Q: The target is the NUDIX-family ADP-ribose pyrophosphatase YjhB: MGPAPQHHFGVYARIRDADRILLIHKTRGPYTGLLDLPGGSPEPGESWSDTLERELQEELGLHLATVGHFKPFALHVRTTSTGAPINFHHRGVFLDLPRPPTAPSTLVSPDTAGWQWFDTSTDDKTHLSPVVQAVLAL

The starting design is an 84-residue minibinder: MKKLEKLKKAKEFVKEVYKEYPNDKEAIEKAEDGLFITAILVLNPKSFMKFYFKNPKLIDEYLENGPEAVDKIFEELKKALESQ

Structure prediction before any mutation:
Amino acid sequence: MGPAPQHHFGVYARIRDADRILLIHKTRGPYTGLLDLPGGSPEPGESWSDTLERELQEELGLHLATVGHFKPFALHVRTTSTGAPINFHHRGVFLDLPRPPTAPSTLVSPDTAGWQWFDTSTDDKTHLSPVVQAVLAL
Amino acid sequence: MKKLEKLKKAKEFVKEVYKEYPNDKEAIEKAEDGLFITAILVLNPKSFMKFYFKNPKLIDEYLENGPEAVDKIFEELKKALESQ
Repeated sequence: MGPAPQHHFGVYARIRDADRILLIHKTRGPYTGLLDLPGGSPEPGESWSDTLERELQEELGLHLATVGHFKPFALHVRTTSTGAPINFHHRGVFLDLPRPPTAPSTLVSPDTAGWQWFDTSTDDKTHLSPVVQAVLAL
Repeated sequence: MKKLEKLKKAKEFVKEVYKEYPNDKEAIEKAEDGLFITAILVLNPKSFMKFYFKNPKLIDEYLENGPEAVDKIFEELKKALESQ
């Protein structure tokens, strides 16, 4: 018998500046040590826009309008970033957003240790989370 | 309406893959993902999230390739669609 199933639904932003996307450094969970999209799970009563606005503020200190066309993804992750077995079903939606007018900052968060621009044309993709890899393939 | 037909098609595809390819775990997983993707596309966000938060145990059962769960999860998705 393999690991028990876990499932997670999240709302994410793909913030773009030309060939670059804005990513966060994960410090917890199955993607620890990887670059991931900013975002997280809805709290009870939140719209997806509410969720994304809250998460962008918490993770990046950004205040962006997050209204638009949310696109779906679905993943099954069988190995954590550290090599441990897992049975993780990651579902979600993402919203494309333009370059923010102000530079991001990192507020204290248990899930992230900072941010970076990632150049999708030139940068090394080996440390991207499965979410980023799936979203880039769309 | 067309939204319910999309959900029914996605459910029927899951059942077809279970029937025709019961040992092809990749095909089953893709079909099961397809039902969730369809649900996200046809439900408004509030209705989808209500379904999602209400049904954690059923979602676990569905995701572990349980053939009996596919009809159960479809009925919950149908309820969510009818209530929006």

A: All structures and outcomes here come from comparing computed models of the complex, not from measurement.

Q: Tell me whether P45N/Y52F affects how the binder binds the target.

A: It doesn't appear to in the predictions, so the starting design remains the running best. In binder helix 3, Asn45 keeps proline's contact with target Trp48 and adds Ser47. Phe52, lacking tyrosine's hydroxyl, loses the hydrogen bond to target His7 but lies against His7, His8 and Phe9. Binder Glu64 gains a hydrogen bond to target His89, so gains and losses may cancel.

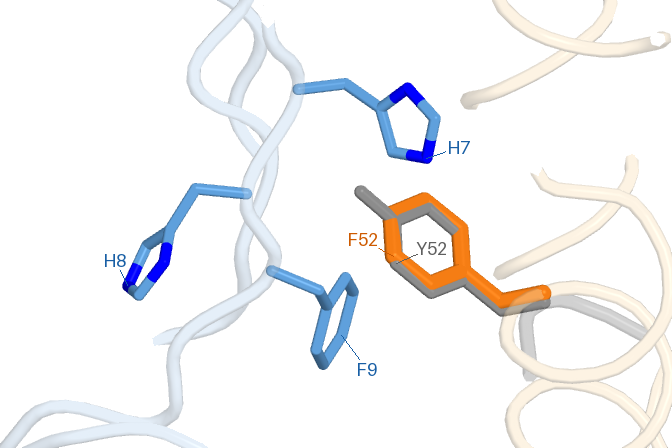
Y52F beside target His7, His8 and Phe9, with the old side chain gray, the new one orange and target residues blue. Each close-up shows one of several predicted models, with close polar atoms joined by dashes; the text follows the consensus of the predictions, so the two can differ.

Q: Determine whether P45E/P67K retains, exceeds or falls short of the binding of the running best.

A: It exceeds it in the model, and both mutations are carried forward. Where proline only touches target Trp48, Glu45 also meets Ser47 and hydrogen-bonds to the Trp48 backbone, a natural role for a carboxylate. Position 67, in binder helix 5, makes no lasting target contact before or after. Glu45 is the more obvious contributor, but this design doesn't separate the two.

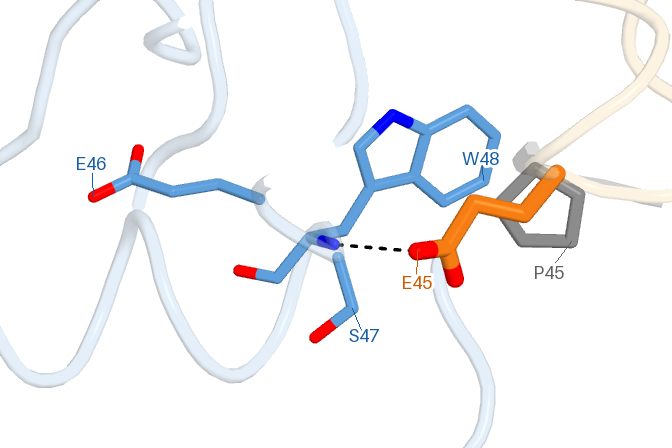
P45E beside target Glu46, Ser47 and Trp48.

Q: What is the net effect on binding when the running best is given E45M?

A: A predicted net loss. Methionine still rests against target Ser47 and Trp48, but the backbone hydrogen bond is gone. Its flexible, nonpolar chain may be a poorer match for this exposed stretch of backbone.

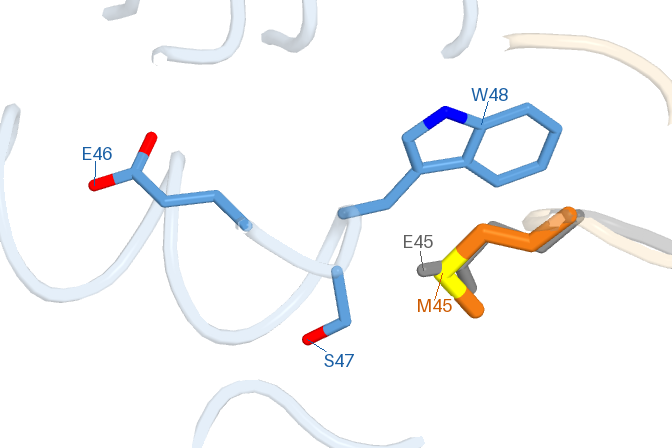
E45M next to target Glu46, Ser47 and Trp48.

Q: Which better describes I37R: a stronger binder than the running best, or a weaker one?

A: A far weaker one, by prediction. Ile37, in binder helix 2, sits against the nonpolar target residues Pro72 and Ala74. With arginine, the binder cannot be placed reliably, plausibly because a long, charged side chain doesn't suit that patch.

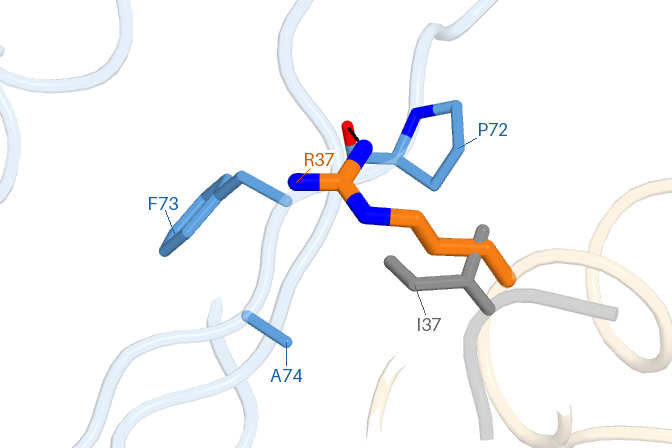
I37R with target Pro72, Phe73 and Ala74.

Q: Is the Y52Q variant a poorer binder than the running best?

A: No, it is predicted to be about equivalent, and Tyr52 stays. The tyrosine lies against target His7 and Phe9, hydrogen-bonding to His7 and the Phe9 backbone. Glutamine keeps contact with Phe9 and bonds to target Arg91 instead, which may make up for what it loses.

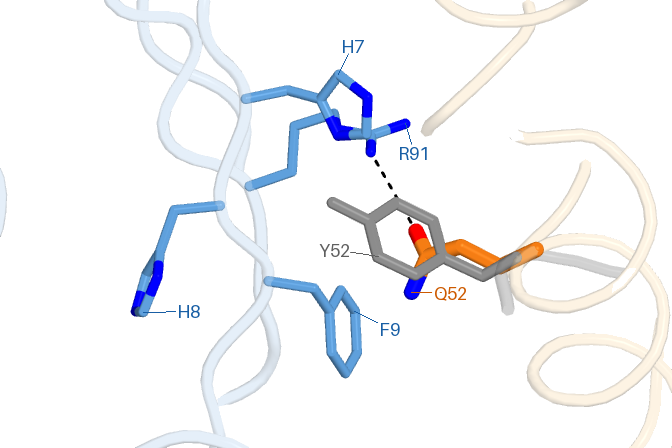
Y52Q among target His7, His8, Phe9 and Arg91.

Q: Does E45I/L63Q leave the binder's affinity intact?

A: No, predicted affinity drops sharply, and no dependable bound arrangement emerges. Isoleucine's side chain cannot make Glu45's hydrogen bond to target Trp48. In binder helix 4, glutamine puts a polar amide where Leu63 meets target His7 and His89. Either mutation, or both, could be responsible.

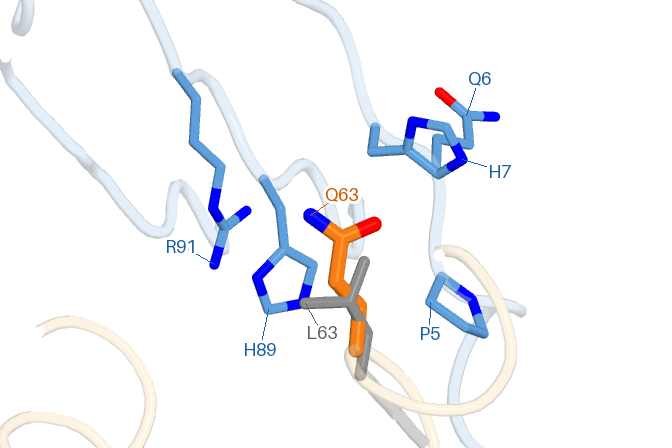
L63Q, laid onto the earlier design's pose, near target Pro5, His7, His89 and Arg91.

Q: Tell me whether I37A/I40E affects binding.

A: It seems to: modelled binding weakens greatly, leaving the binder's placement uncertain. In the running best, both helix 2 isoleucines press on target Pro72. Shrinking one and charging the other probably dismantles a hydrophobic contact, though their separate effects are unknown.

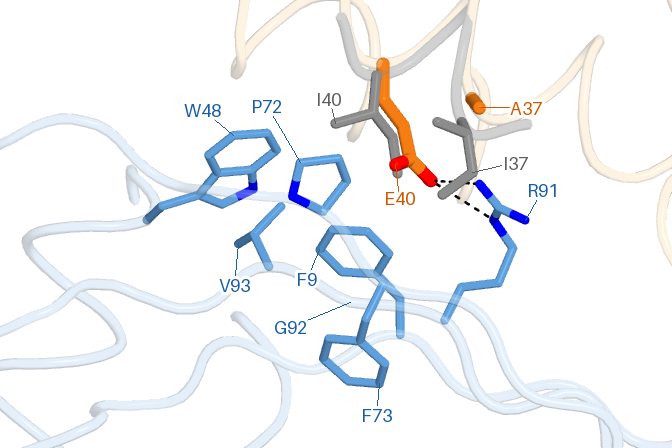
I37A/I40E with target residues including Phe9, Pro72, Phe73 and Val93.

Q: Does K8E/E45P retain, exceed or fall short of the binding of the running best?

A: It retains it in the predictions, and the running best stands. Position 8, in binder helix 1, has no stable target contact either way. Restoring Pro45 keeps contact with target Trp48 but gives up Ser47 and the backbone hydrogen bond. That bond is therefore not always needed, and the contacts don't explain why losing it costs so little here.

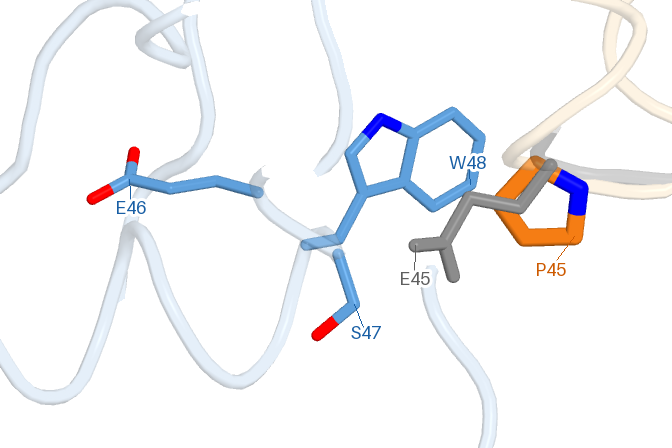
E45P beside target Glu46, Ser47 and Trp48.

Q: What is the net effect of E29D?

A: A net gain in computed binding, making this the running best. In binder helix 2, Asp29 does what glutamate does: it touches and hydrogen-bonds to target His76 and forms a salt bridge with Arg78. The shorter chain may hold those partners with less loss of flexibility, but the contacts alone don't account for the gain.

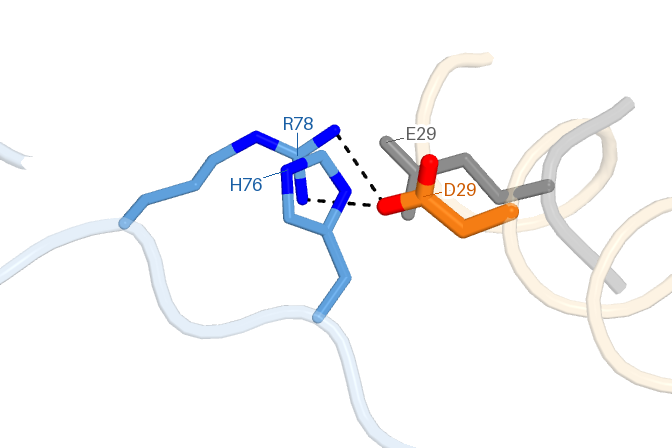
E29D with target His76 and Arg78.

Q: Is I59Q/L63F better described as a stronger binder than the running best, or a weaker one?

A: Neither; it is expected to bind about equally and is not kept. In binder helix 4, Gln59 still touches target His7 and adds a hydrogen bond to Arg91. Phe63 keeps leucine's contacts with target Pro5, His7 and His89 and also reaches Arg91. Binder Tyr52 meanwhile stops packing against target His7, which may offset the additions.

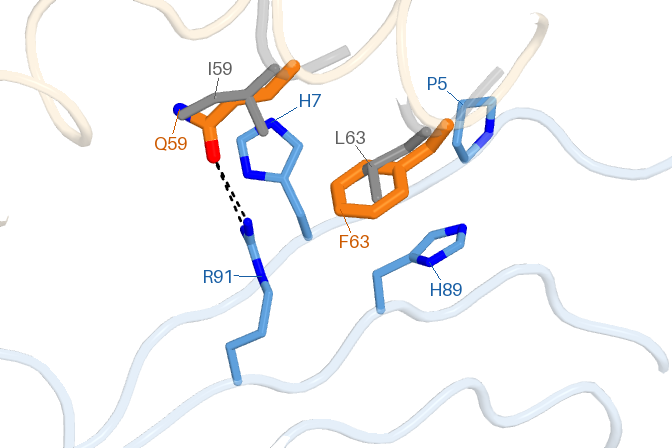
I59Q/L63F among target Pro5, His7, His89 and Arg91.

Q: Is I37L a poorer binder than the running best?

A: Yes, a poorer one in the model. Leucine keeps the contacts with target Pro72 and Ala74 and even adds Phe73, so no missing partner explains it. Isoleucine branches closer to the backbone, and that shape may fit this strand better.

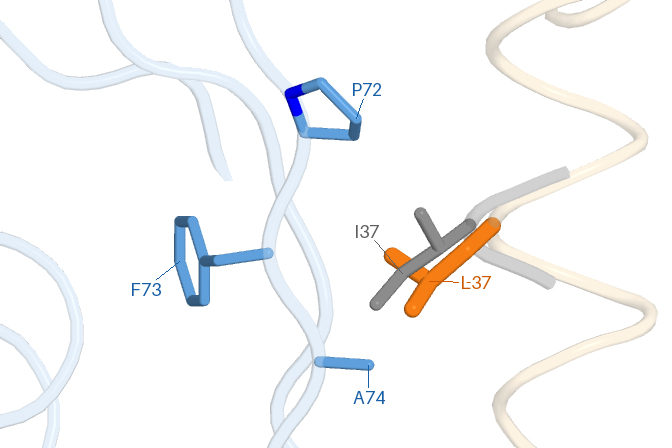
I37L next to target Pro72, Phe73 and Ala74.

Q: Does F48K leave affinity intact?

A: No, computed affinity falls steeply. Phe48, in binder helix 3, rests against target Phe9, while the lysine variant gives no trustworthy complex. Replacing an aromatic ring with a charge that prefers water probably disrupts this nonpolar contact.

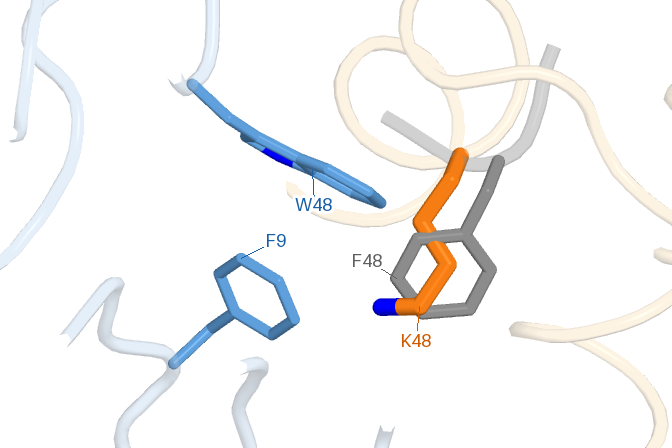
F48K with target Phe9 and Trp48.

Q: Tell me whether Y52A affects how the binder binds.

A: It seems to: predicted binding weakens. Alanine loses tyrosine's packing and hydrogen bonds with target His7 and Phe9 and finds no lasting replacement. Since glutamine is tolerated, as is phenylalanine alongside P45N, binder position 52 seems to need enough length to reach the target more than it needs tyrosine itself.

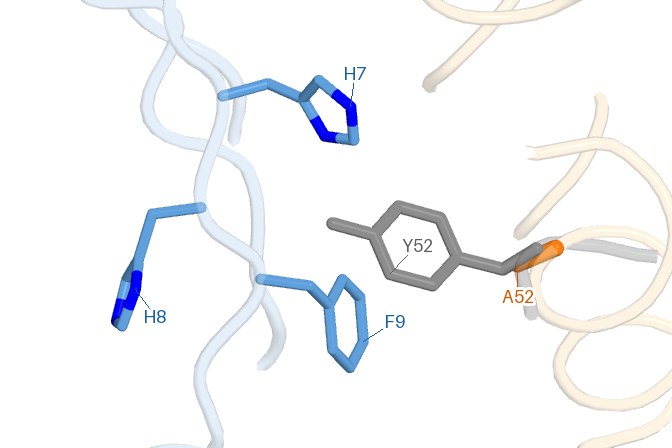
Y52A beside target His7, His8 and Phe9.

Q: Determine whether L41M/E45Y retains, exceeds or falls short of the running best's binding.

A: It is predicted to fall far short. Met41, in binder helix 2, touches target Pro72 as leucine does. Tyr45 stays against target Ser47 and Trp48 but lacks the backbone hydrogen bond. A bulky ring may suit that spot poorly, although the methionine could share the blame.

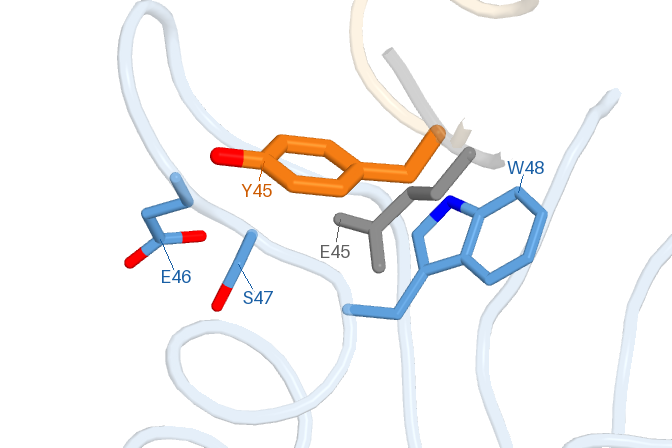
E45Y near target Glu46, Ser47 and Trp48.

Q: What is the net effect of altering the running best with I37V/E45Y?

A: A large net loss in modelled binding. The smaller Val37 keeps target Pro72 but no longer reaches Ala74, and Tyr45 again lacks the bond to target Trp48. Two large losses sharing E45Y cast suspicion on the tyrosine, but neither isolates it.

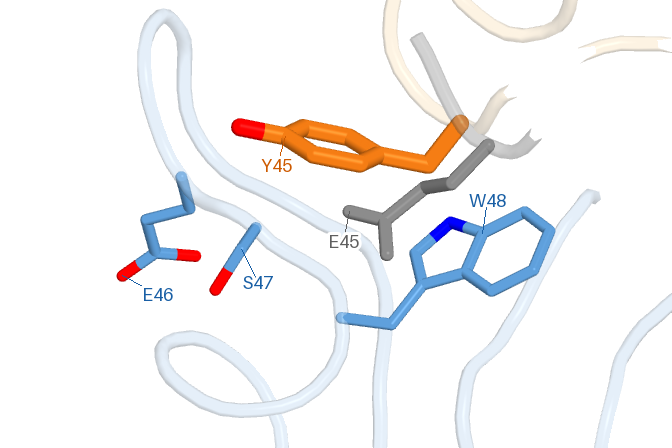
E45Y in the I37V/E45Y design, with target Glu46, Ser47 and Trp48.

Q: Which describes L41Y/E45N: stronger than the running best, or weaker?

A: Much weaker, according to the prediction. Tyr41 still meets target Pro72, while Asn45 touches only Trp48, losing Ser47 and the backbone bond. Asparagine is tolerated in the earlier P45N/Y52F design, so the extra bulk at binder position 41 may matter, though the backgrounds differ.

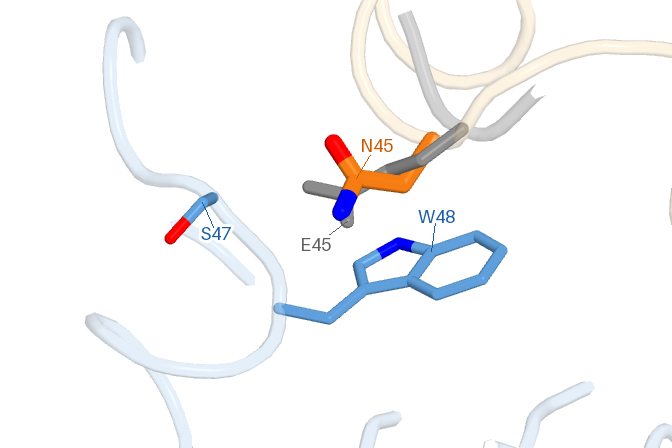
E45N beside target Ser47 and Trp48.

Q: Is F36M/L63V a poorer binder than the running best?

A: No, a roughly equivalent one in the model, so nothing is carried forward. Met36, in binder helix 2, lies against target Arg91 as phenylalanine does. Val63 loses target His7 but keeps Pro5 and His89, adding a hydrogen bond from its own backbone to His89. Both positions appear to accept other nonpolar side chains.

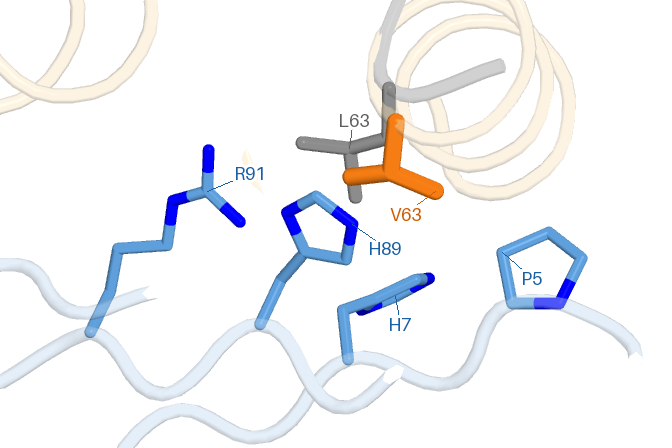
L63V among target Pro5, His7, His89 and Arg91.

Q: Does F36N/E45Q leave the binder's affinity intact?

A: No, predicted affinity drops a long way. Yet Asn36 still touches target Arg91 and gains a hydrogen bond to it, and Gln45 keeps the bond to the target's Trp48 backbone while losing Ser47. The contacts don't explain so large a fall. Lost nonpolar bulk at 36 or lost charge at 45 could contribute.

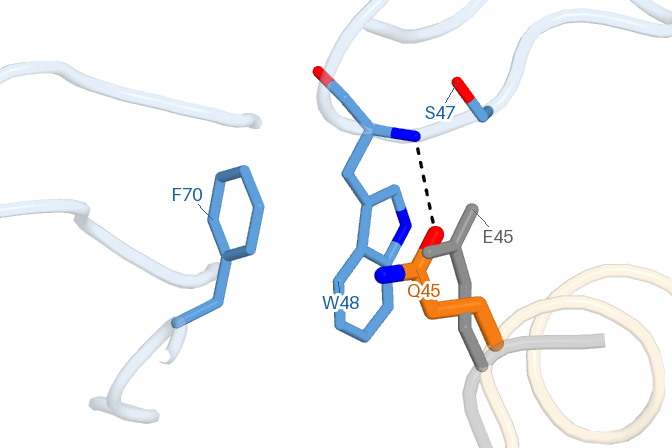
E45Q with target Ser47, Trp48 and Phe70.

Q: Tell me whether K25E/D33E affects binding.

A: It seems to: predicted binding improves, and both helix 2 mutations are kept. Asp33 touches target Ala74 and forms a salt bridge with Arg91. The longer Glu33 gives up that bridge, keeps Ala74, reaches Leu75 and hydrogen-bonds to the His76 backbone. Binder residue 25 only grazes target Arg78 either way, though a negative charge may be more welcome there. Neither mutation can take sole credit.

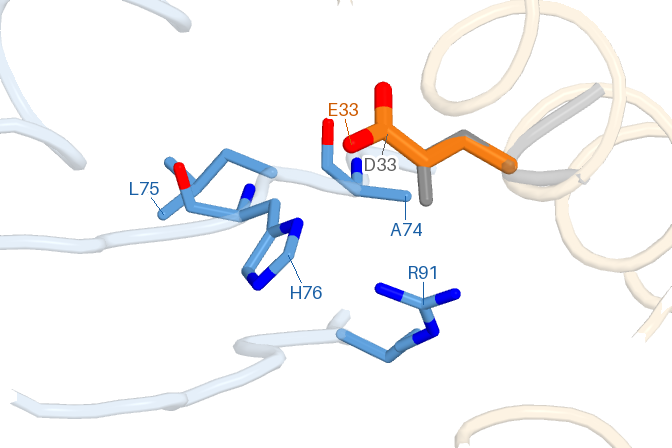
D33E with target Ala74, Leu75, His76 and Arg91.

Q: Which design is best overall?

A: The one carrying K25E/E29D/D33E/P45E/P67K. It is predicted to bind far better than the start, and its interface is modelled with confidence.

Its sequence is: MKKLEKLKKAKEFVKEVYKEYPNDEEAIDKAEEGLFITAILVLNEKSFMKFYFKNPKLIDEYLENGKEAVDKIFEELKKALESQ

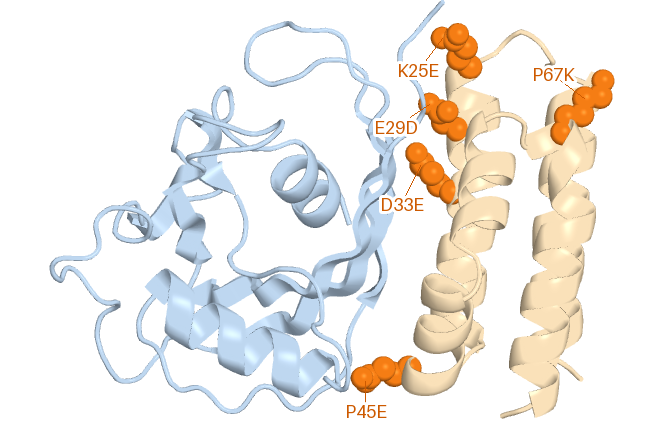
The final complex, with the target pale blue, the binder pale orange and side chains that differ from the start as orange spheres.

Q: What does this target want from a binder?

A: The predictions favor a well-fitted hydrophobic center: binder Ile37, Ile40 and Leu41 around target Pro72, and binder Phe48 and Met49 against target Phe9. Position 37 is particular, preferring isoleucine even to leucine.

Around that center, they favor acidic side chains of suitable length: Asp29 for target His76 and Arg78, Glu33 for the target's His76 backbone, and Glu45 for its Trp48 backbone. The evidence for Glu33 comes only together with Glu25, and proline at 45 does about as well as glutamate when paired with K8E.

Other binder positions allow more choice. Position 52 seems to need a side chain that reaches target Phe9, while 36, against target Arg91, and 63, against target His89, accept other nonpolar residues in the combinations tried.

The predictions argue against positive charge at 37 or 48, alanine at 52 and methionine at 45. Less certainly, because the mutations come in pairs, they disfavor charge at 40, polar amides at 36 or 63, replacing Leu41, and isoleucine or tyrosine at 45. An added contact or hydrogen bond does not by itself mean stronger predicted binding.